Student: The target is a PepSY domain-containing protein, and the site is a surface of strands with adjoining loops. The binder is a nanobody.

Target sequence: MKKRYLLIIPVTIALLYISKDRMSMKHPKKVLDQTKQAYKDVTGSAINYTPEKIHKFGSITHVYRGMINTKTSTYEFIADCYSGELIDVFEIQPL

Starting nanobody: EVQLVESGGGVVQPGGSLRLSCAASGFISSNASFYWYRQAAGIERELIASIFNEDFIQYVKSVKGRFTISRDNSENTMYLQMNSLRAEDTGLYYCATPVYSYRAGRLEKHWGQGTLVTVSS

Co-folded model of the target and the binder:
């Protein structure tokens, strides 16, 4: 019966797996629905399901890019894939 | 270091057609949206069409039904097909895309240099 050096794996690797699982991305539709709550009179919306990588002051994060149409304007946004929080919103003139 | 280059402008008679191209180079997301603007002499640029994806395309009333925006992501190129051109369509046509600026920490609109469309008999 041999002790395997994989015992170090159970604690450290399990912690890494638990951390990785807790950092899973939100579904794009959830992020879009969360973002829409900040707007009045939404007439249309869209979100790209493929995350984009951005660099933010010495770190990397992943974002969803989407659009919100309202009665008065159109907005393009990027939101953090993990938290769903808006990183930036760009107002496009109404069409 | 995103660069946009418009092409396809020219002189055309009323009722004619032109196809504008906007070739994008540099670091640009495959998810980037693209916009066409036009500028008549003495007037600010006006948004005329946008494409977020094939299912989310918008036009201003004055071009809807006459202009069609599309893109080819494999070539990072956006197009504007312009049919039934009118004298009022004369102007400088720009493409634009919002790009995340790491330095600014925000989306910034990048522009091409424009391509001239003249509709005249």

How should I read the comparisons?

Tutor: Every structure, gain, loss and tie here is a computational estimate, not a measurement. Each nanobody mutant is compared with the parent, the best design so far, and replaces it only by doing better. Numbering runs sequentially along each chain, without an antibody scheme.

Student: How does F56S change affinity for the target?

Tutor: It probably leaves it about unchanged. In CDR2, Phe56 lies against the target's Gly44, Ser45, Ala46, Met67 and Asn69, whereas serine only grazes Ala46 and Met67. That broad contact appears dispensable.

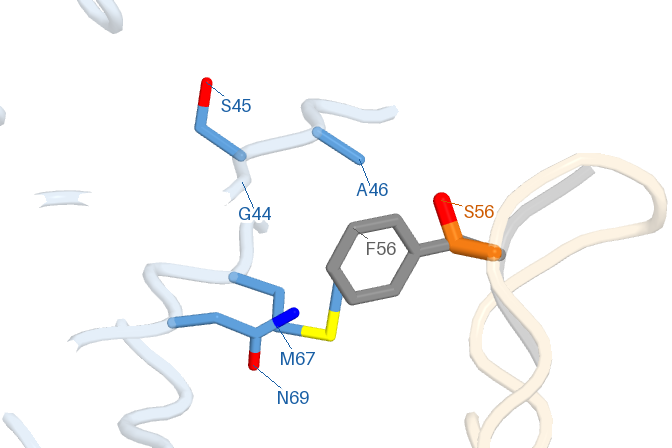
F56S beside target Ala46, Met67 and Asn69, with the old side chain gray, the new one orange and target residues blue. These views use one predicted model apiece and draw its polar contacts as dashes; the text goes by what most predictions agree on, which may be fewer bonds.

Student: Does the N31Y mutant bind less well than the parent?

Tutor: No, it is predicted to bind about as well. In CDR1, both residues make a backbone hydrogen bond to target Asn48. Tyrosine gives up packing against target Glu52 but gains it against Thr50, perhaps an even trade.

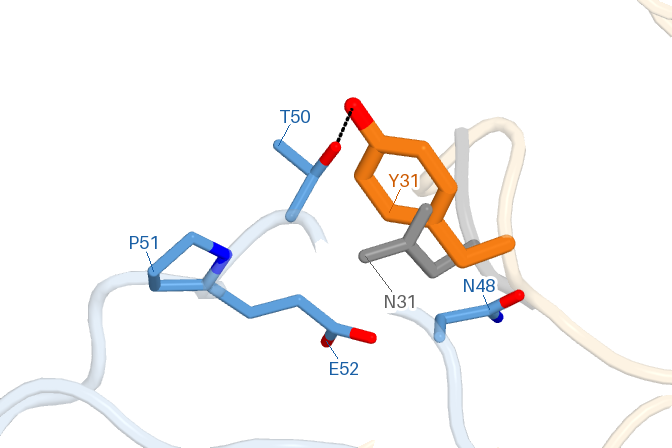
N31Y with target Asn48, Thr50 and Glu52.

Student: True or false: F52E/Y102F would outperform the parent.

Tutor: False, it is expected to underperform badly. The parent's Phe52, in CDR2, nestles against target Ala46, Ile47, Asn48, Arg65, Gly66 and Met67, while its Tyr102, in CDR3, meets target His55 and Lys56. The mutant cannot be placed reliably. Burying a charge at 52 may be costly, but the two changes are not separated.

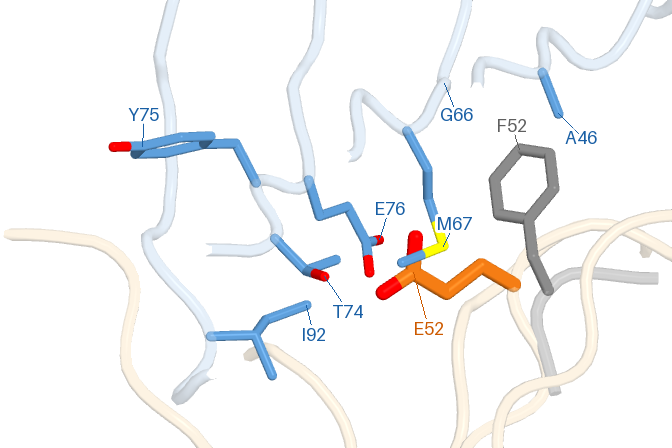
F52E laid onto the parent's pose, near target Ala46, Met67 and Glu76.

Student: Is Y59G a gain-of-affinity change?

Tutor: No, predicted affinity is essentially unchanged. Neither tyrosine nor glycine at this CDR2 position keeps a steady contact with the target.

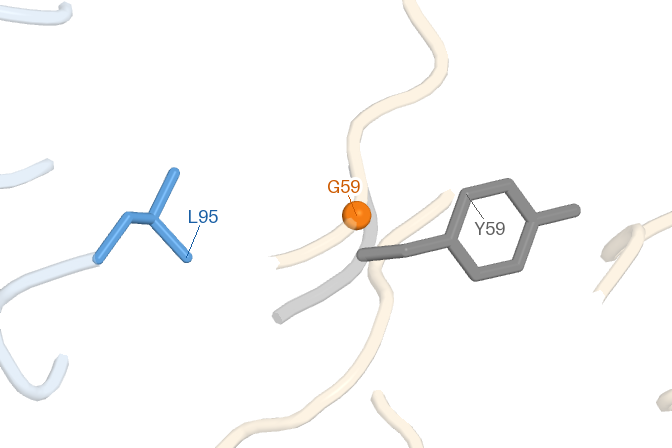
Y59G with target Leu95.

Student: What does F52H/F56Y do to affinity?

Tutor: It is predicted to lower it. Binder His52 keeps only target Met67 from the patch phenylalanine covers. Binder Tyr56 retains target Ala46 and Met67 and hydrogen-bonds to Asn69, while binder Asn31 stops packing against target Glu52. Since position 56 tolerates serine, the smaller, more polar ring at 52 is the likelier cause.

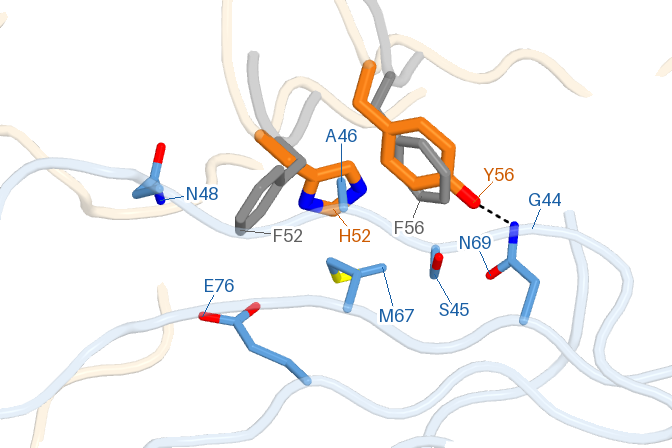
F52H/F56Y with target Ala46, Met67 and Asn69.

Student: Does S29N/Y59W bind less well than the parent?

Tutor: No, modelled binding is similar. Asparagine at CDR1 position 29 preserves serine's hydrogen bond and packing with target Glu52, and tryptophan at 59 finds no lasting contact.

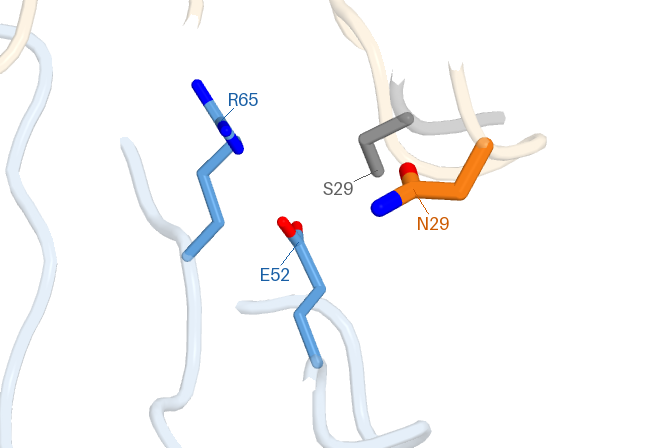
S29N with target Glu52 and Arg65.

Student: True or false: F52Y/Y100N would beat the parent at binding.

Tutor: False, it is predicted to fall far behind, and no dependable pose emerges. The added hydroxyl may crowd the patch around binder Phe52, or losing the CDR3 ring of Tyr100 may uncover target Ile54 and Ile78. Either or both could matter.

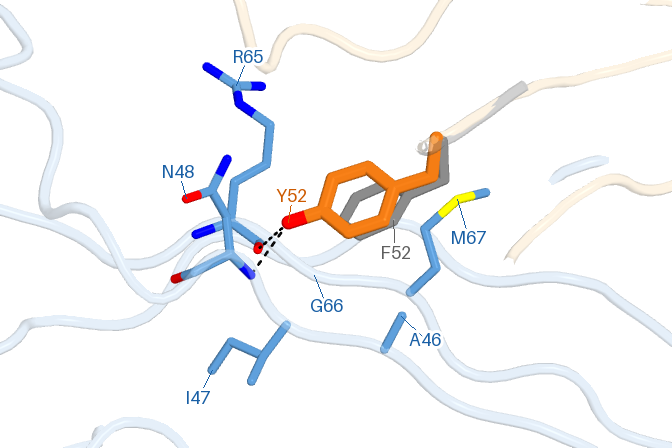
F52Y with target Ala46 to Asn48 and Arg65 to Met67.

Student: Does F56V/R106H bring a gain in affinity?

Tutor: No, computed affinity stays level. Valine keeps only target Met67 among phenylalanine's partners, and binder Asn53 gains a hydrogen bond to target Asn48. At CDR3 position 106, histidine merely brushes target Asp88, as arginine does.

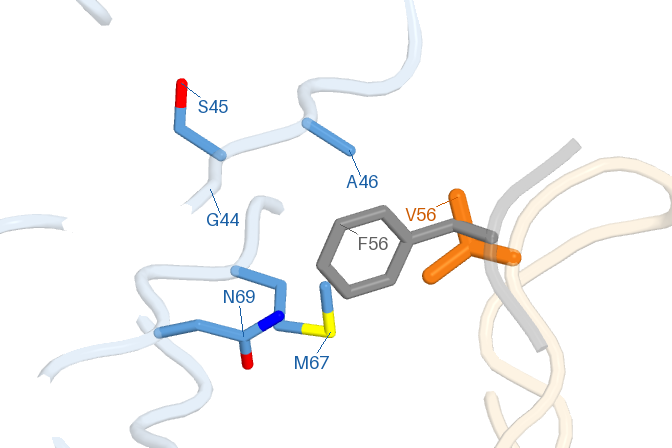
F56V with target Ala46, Met67 and Asn69.

Student: How does Y59F affect affinity?

Tutor: Hardly at all, by prediction. Without its hydroxyl, the previously unengaged ring just reaches target Leu95, and binder Tyr35 picks up target Met67, neither to any evident benefit.

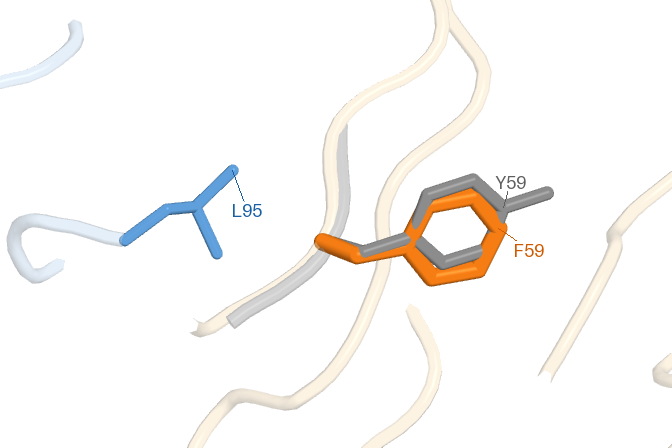
Y59F with target Leu95.

Student: Is R106K a weaker binder than the parent?

Tutor: No, it is expected to bind about equally. Lysine keeps arginine's positive charge and its glancing contact with target Asp88. The starting design is still the parent.

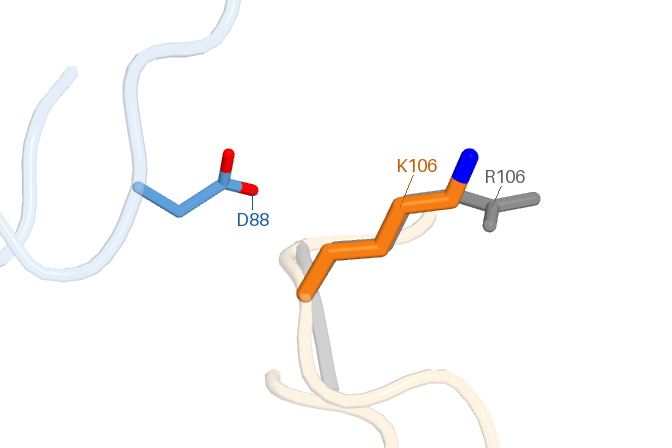
R106K with target Asp88.

Student: True or false: Y102S/L107F would outperform the parent.

Tutor: True, it is predicted to bind better, and it becomes the parent. Binder Ser102 lets go of target Lys56 but stays against His55 and hydrogen-bonds to its backbone. Also in CDR3, Phe107 keeps leucine's packing with target Ile78 and Phe90 and its backbone bond to Asp88, and spreads onto Glu76, Phe77, Asp88 and Val89. The changes arrive together, so neither gets sole credit.

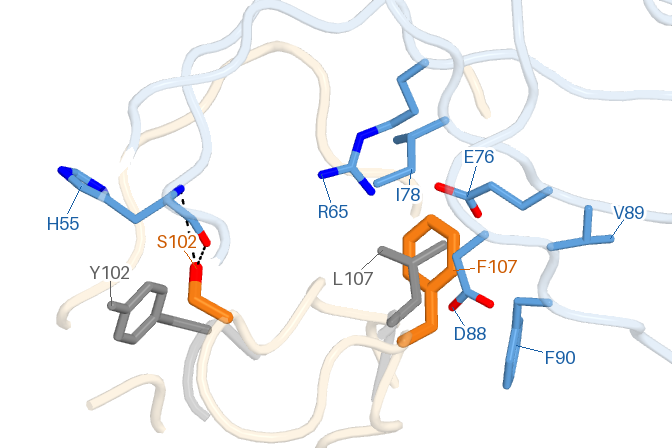
Y102S/L107F with target His55, Ile78, Asp88 and Phe90.

Student: Is N31D/Y100M a gain-of-affinity pair?

Tutor: No, predicted affinity drops sharply, and the nanobody sits differently. Binder residue 31 leaves target Asn48, Thr50 and Glu52 for salt bridges with Lys29 and Lys36, close to the like-charged Asp33. Binder residue 100 leaves target Ile54, Ile78, Ile87 and Asp88 for Asn48 and Arg65. New salt bridges in a displaced pose need not signal improvement.

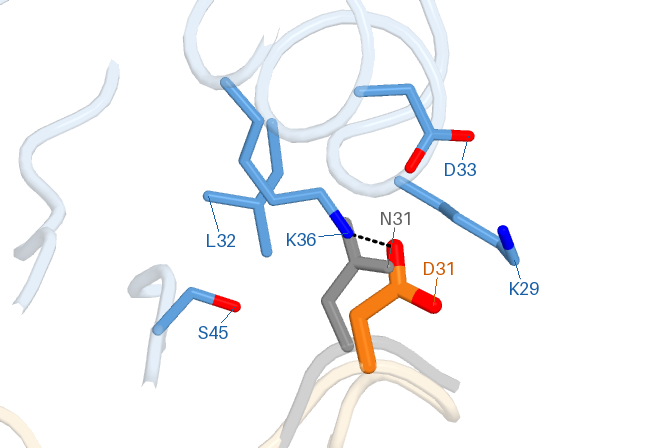
N31D with the parent laid onto the new pose, near target Lys29, Asp33 and Lys36.

Student: How does K109M change affinity?

Tutor: It is expected to stay about the same. Both CDR3 side chains rest on target Phe90, suggesting that lysine's hydrocarbon stem matters more here than its charge. Binder Tyr100 shifts from target Ile78 and Ile87 toward His55.

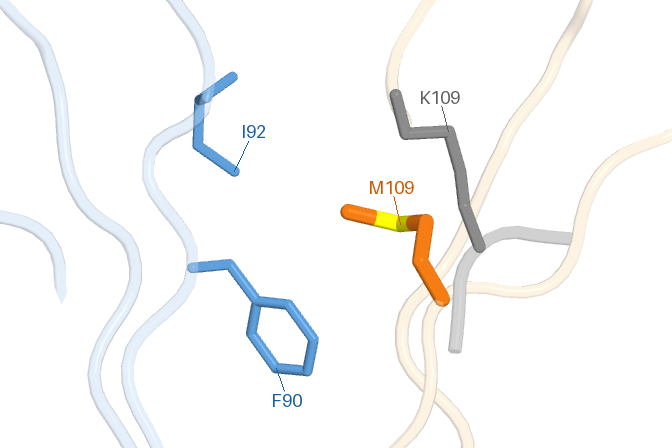
K109M with target Phe90 and Ile92.

Student: Does Y100T bind less well than the parent?

Tutor: Yes, its predicted binding is weaker. Threonine still touches target Ile54 and Ile78 but misses Ile87 and Asp88, and binder Ser102 loses its packing against target His55. The reach of the aromatic ring seems useful.

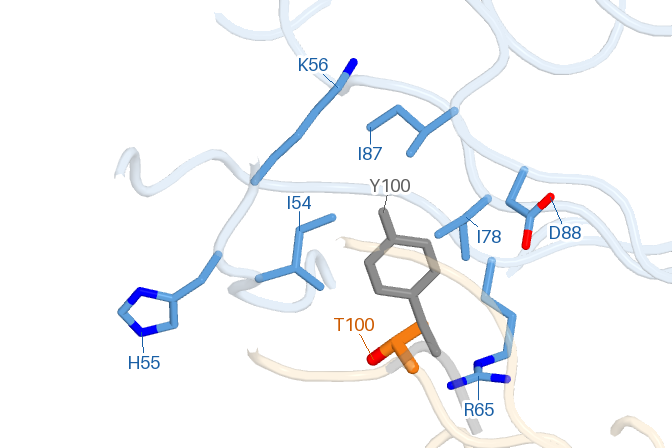
Y100T with target Ile54, Ile78, Ile87 and Asp88.

Student: True or false: N31D/F107R would outdo the parent.

Tutor: False, it is computed to underperform. Binder Arg107 forms salt bridges with target Glu76 and Asp88 but abandons the nonpolar Ile78, Val89 and Phe90. Binder Asp31 makes backbone bonds to target Asn48 and Arg65 but loses Thr50 and Glu52, possibly repelled by that glutamate. Either change could be responsible.

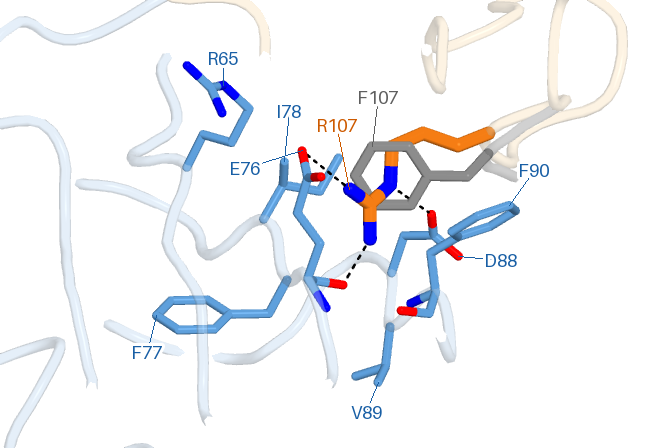
F107R with target Glu76, Ile78, Asp88 and Phe90.

Student: Is P98I a gain-of-affinity change?

Tutor: Yes, predicted affinity improves, and this mutant becomes the parent. In CDR3, isoleucine keeps proline's backbone bond to target Arg65 and its contact with Phe90, and adds packing against Glu76. The larger branched side chain may fill the space better, though neighbours also adjust, with binder Tyr100 trading target Ile78 and Ile87 for His55.

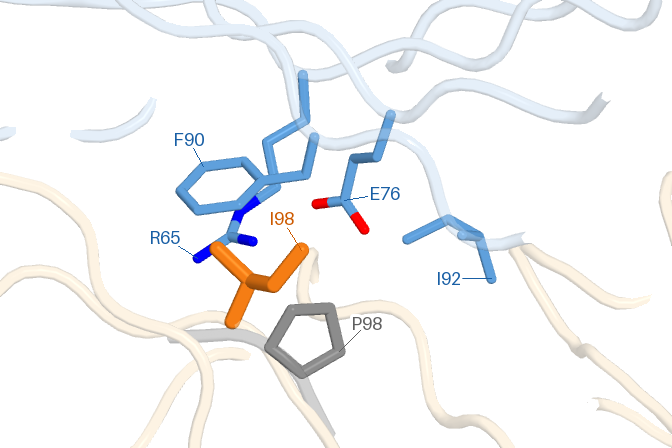
P98I with target Arg65, Glu76 and Phe90.

Student: What does F52D do to affinity?

Tutor: It is predicted to lower it greatly, leaving no trustworthy pose. This change stands alone, so it points directly at position 52. A short, charged side chain presumably cannot replace a ring lying across target Ala46 to Asn48 and Arg65 to Met67.

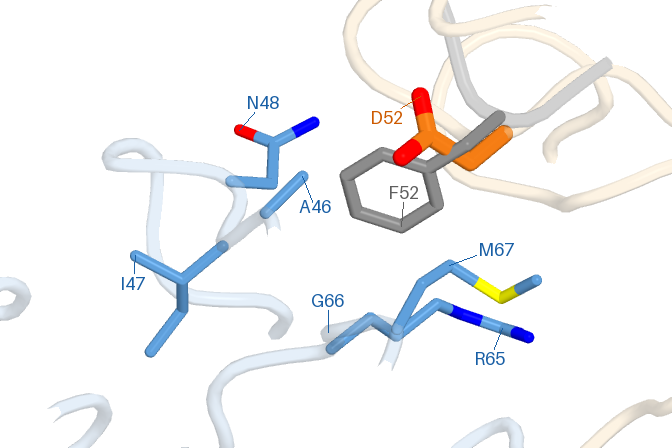
F52D laid onto the parent's pose, near target Ala46, Ile47, Gly66 and Met67.

Student: Does F107L bind less well than the parent?

Tutor: No, it is predicted to bind better and is carried forward. In this parent, Phe107 leans toward target Ile54, Val63 and Arg65. Leucine exchanges those for Phe77 and Val89, keeping Ile78, Asp88, Phe90 and the backbone bond. Binder Tyr100 regains target Ile78, and binder Asn31 its hydrogen bond to target Glu52. Leucine may fit better alongside binder Ile98, or the earlier paired gain may have come from Y102S.

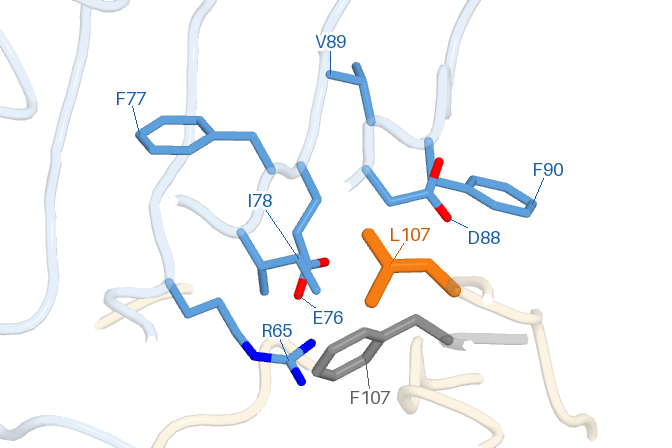
F107L with target Phe77, Ile78, Val89 and Phe90.

Student: Which design is best overall?

Tutor: That last mutant, whose predicted binding is far better than the starting design's. With leucine restored at 107, it differs from the start only by P98I/Y102S.

Its sequence: EVQLVESGGGVVQPGGSLRLSCAASGFISSNASFYWYRQAAGIERELIASIFNEDFIQYVKSVKGRFTISRDNSENTMYLQMNSLRAEDTGLYYCATIVYSSRAGRLEKHWGQGTLVTVSS

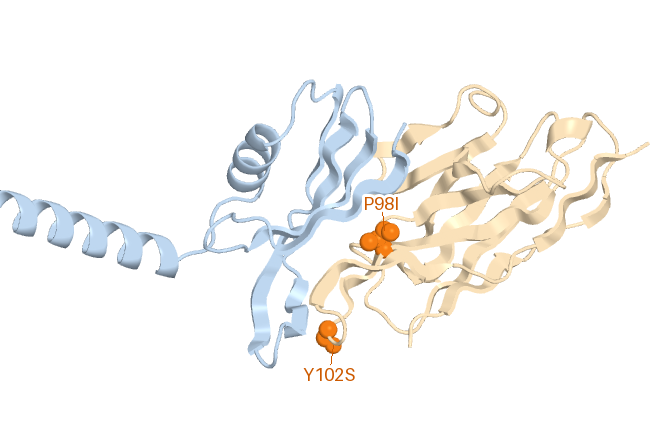
The whole final complex, with the target pale blue, the binder pale orange and the side chains changed by P98I/Y102S as orange spheres.

Student: So what does this target want from a binder?

Tutor: The predictions favor nonpolar packing across its strands. That means phenylalanine at binder position 52 for the target patch around Ala46 and Met67, and tyrosine at 100 over target Ile54 and Ile78. They also favor isoleucine at 98 and, alongside it, leucine at 107, both touching target Phe90 and held by backbone hydrogen bonds. Serine at 102 fits against target His55, though its own contribution is not isolated. Binder Asn31 and Tyr35 supply hydrogen bonds, while positions 29, 56, 59, 106 and 109 appear tolerant.

The predictions argue against an acidic residue at 52 or a small one at 100. Less certainly, since the evidence comes from paired changes, they also disfavor other rings at 52, aspartate at 31, and trading nonpolar packing for salt bridges at 107.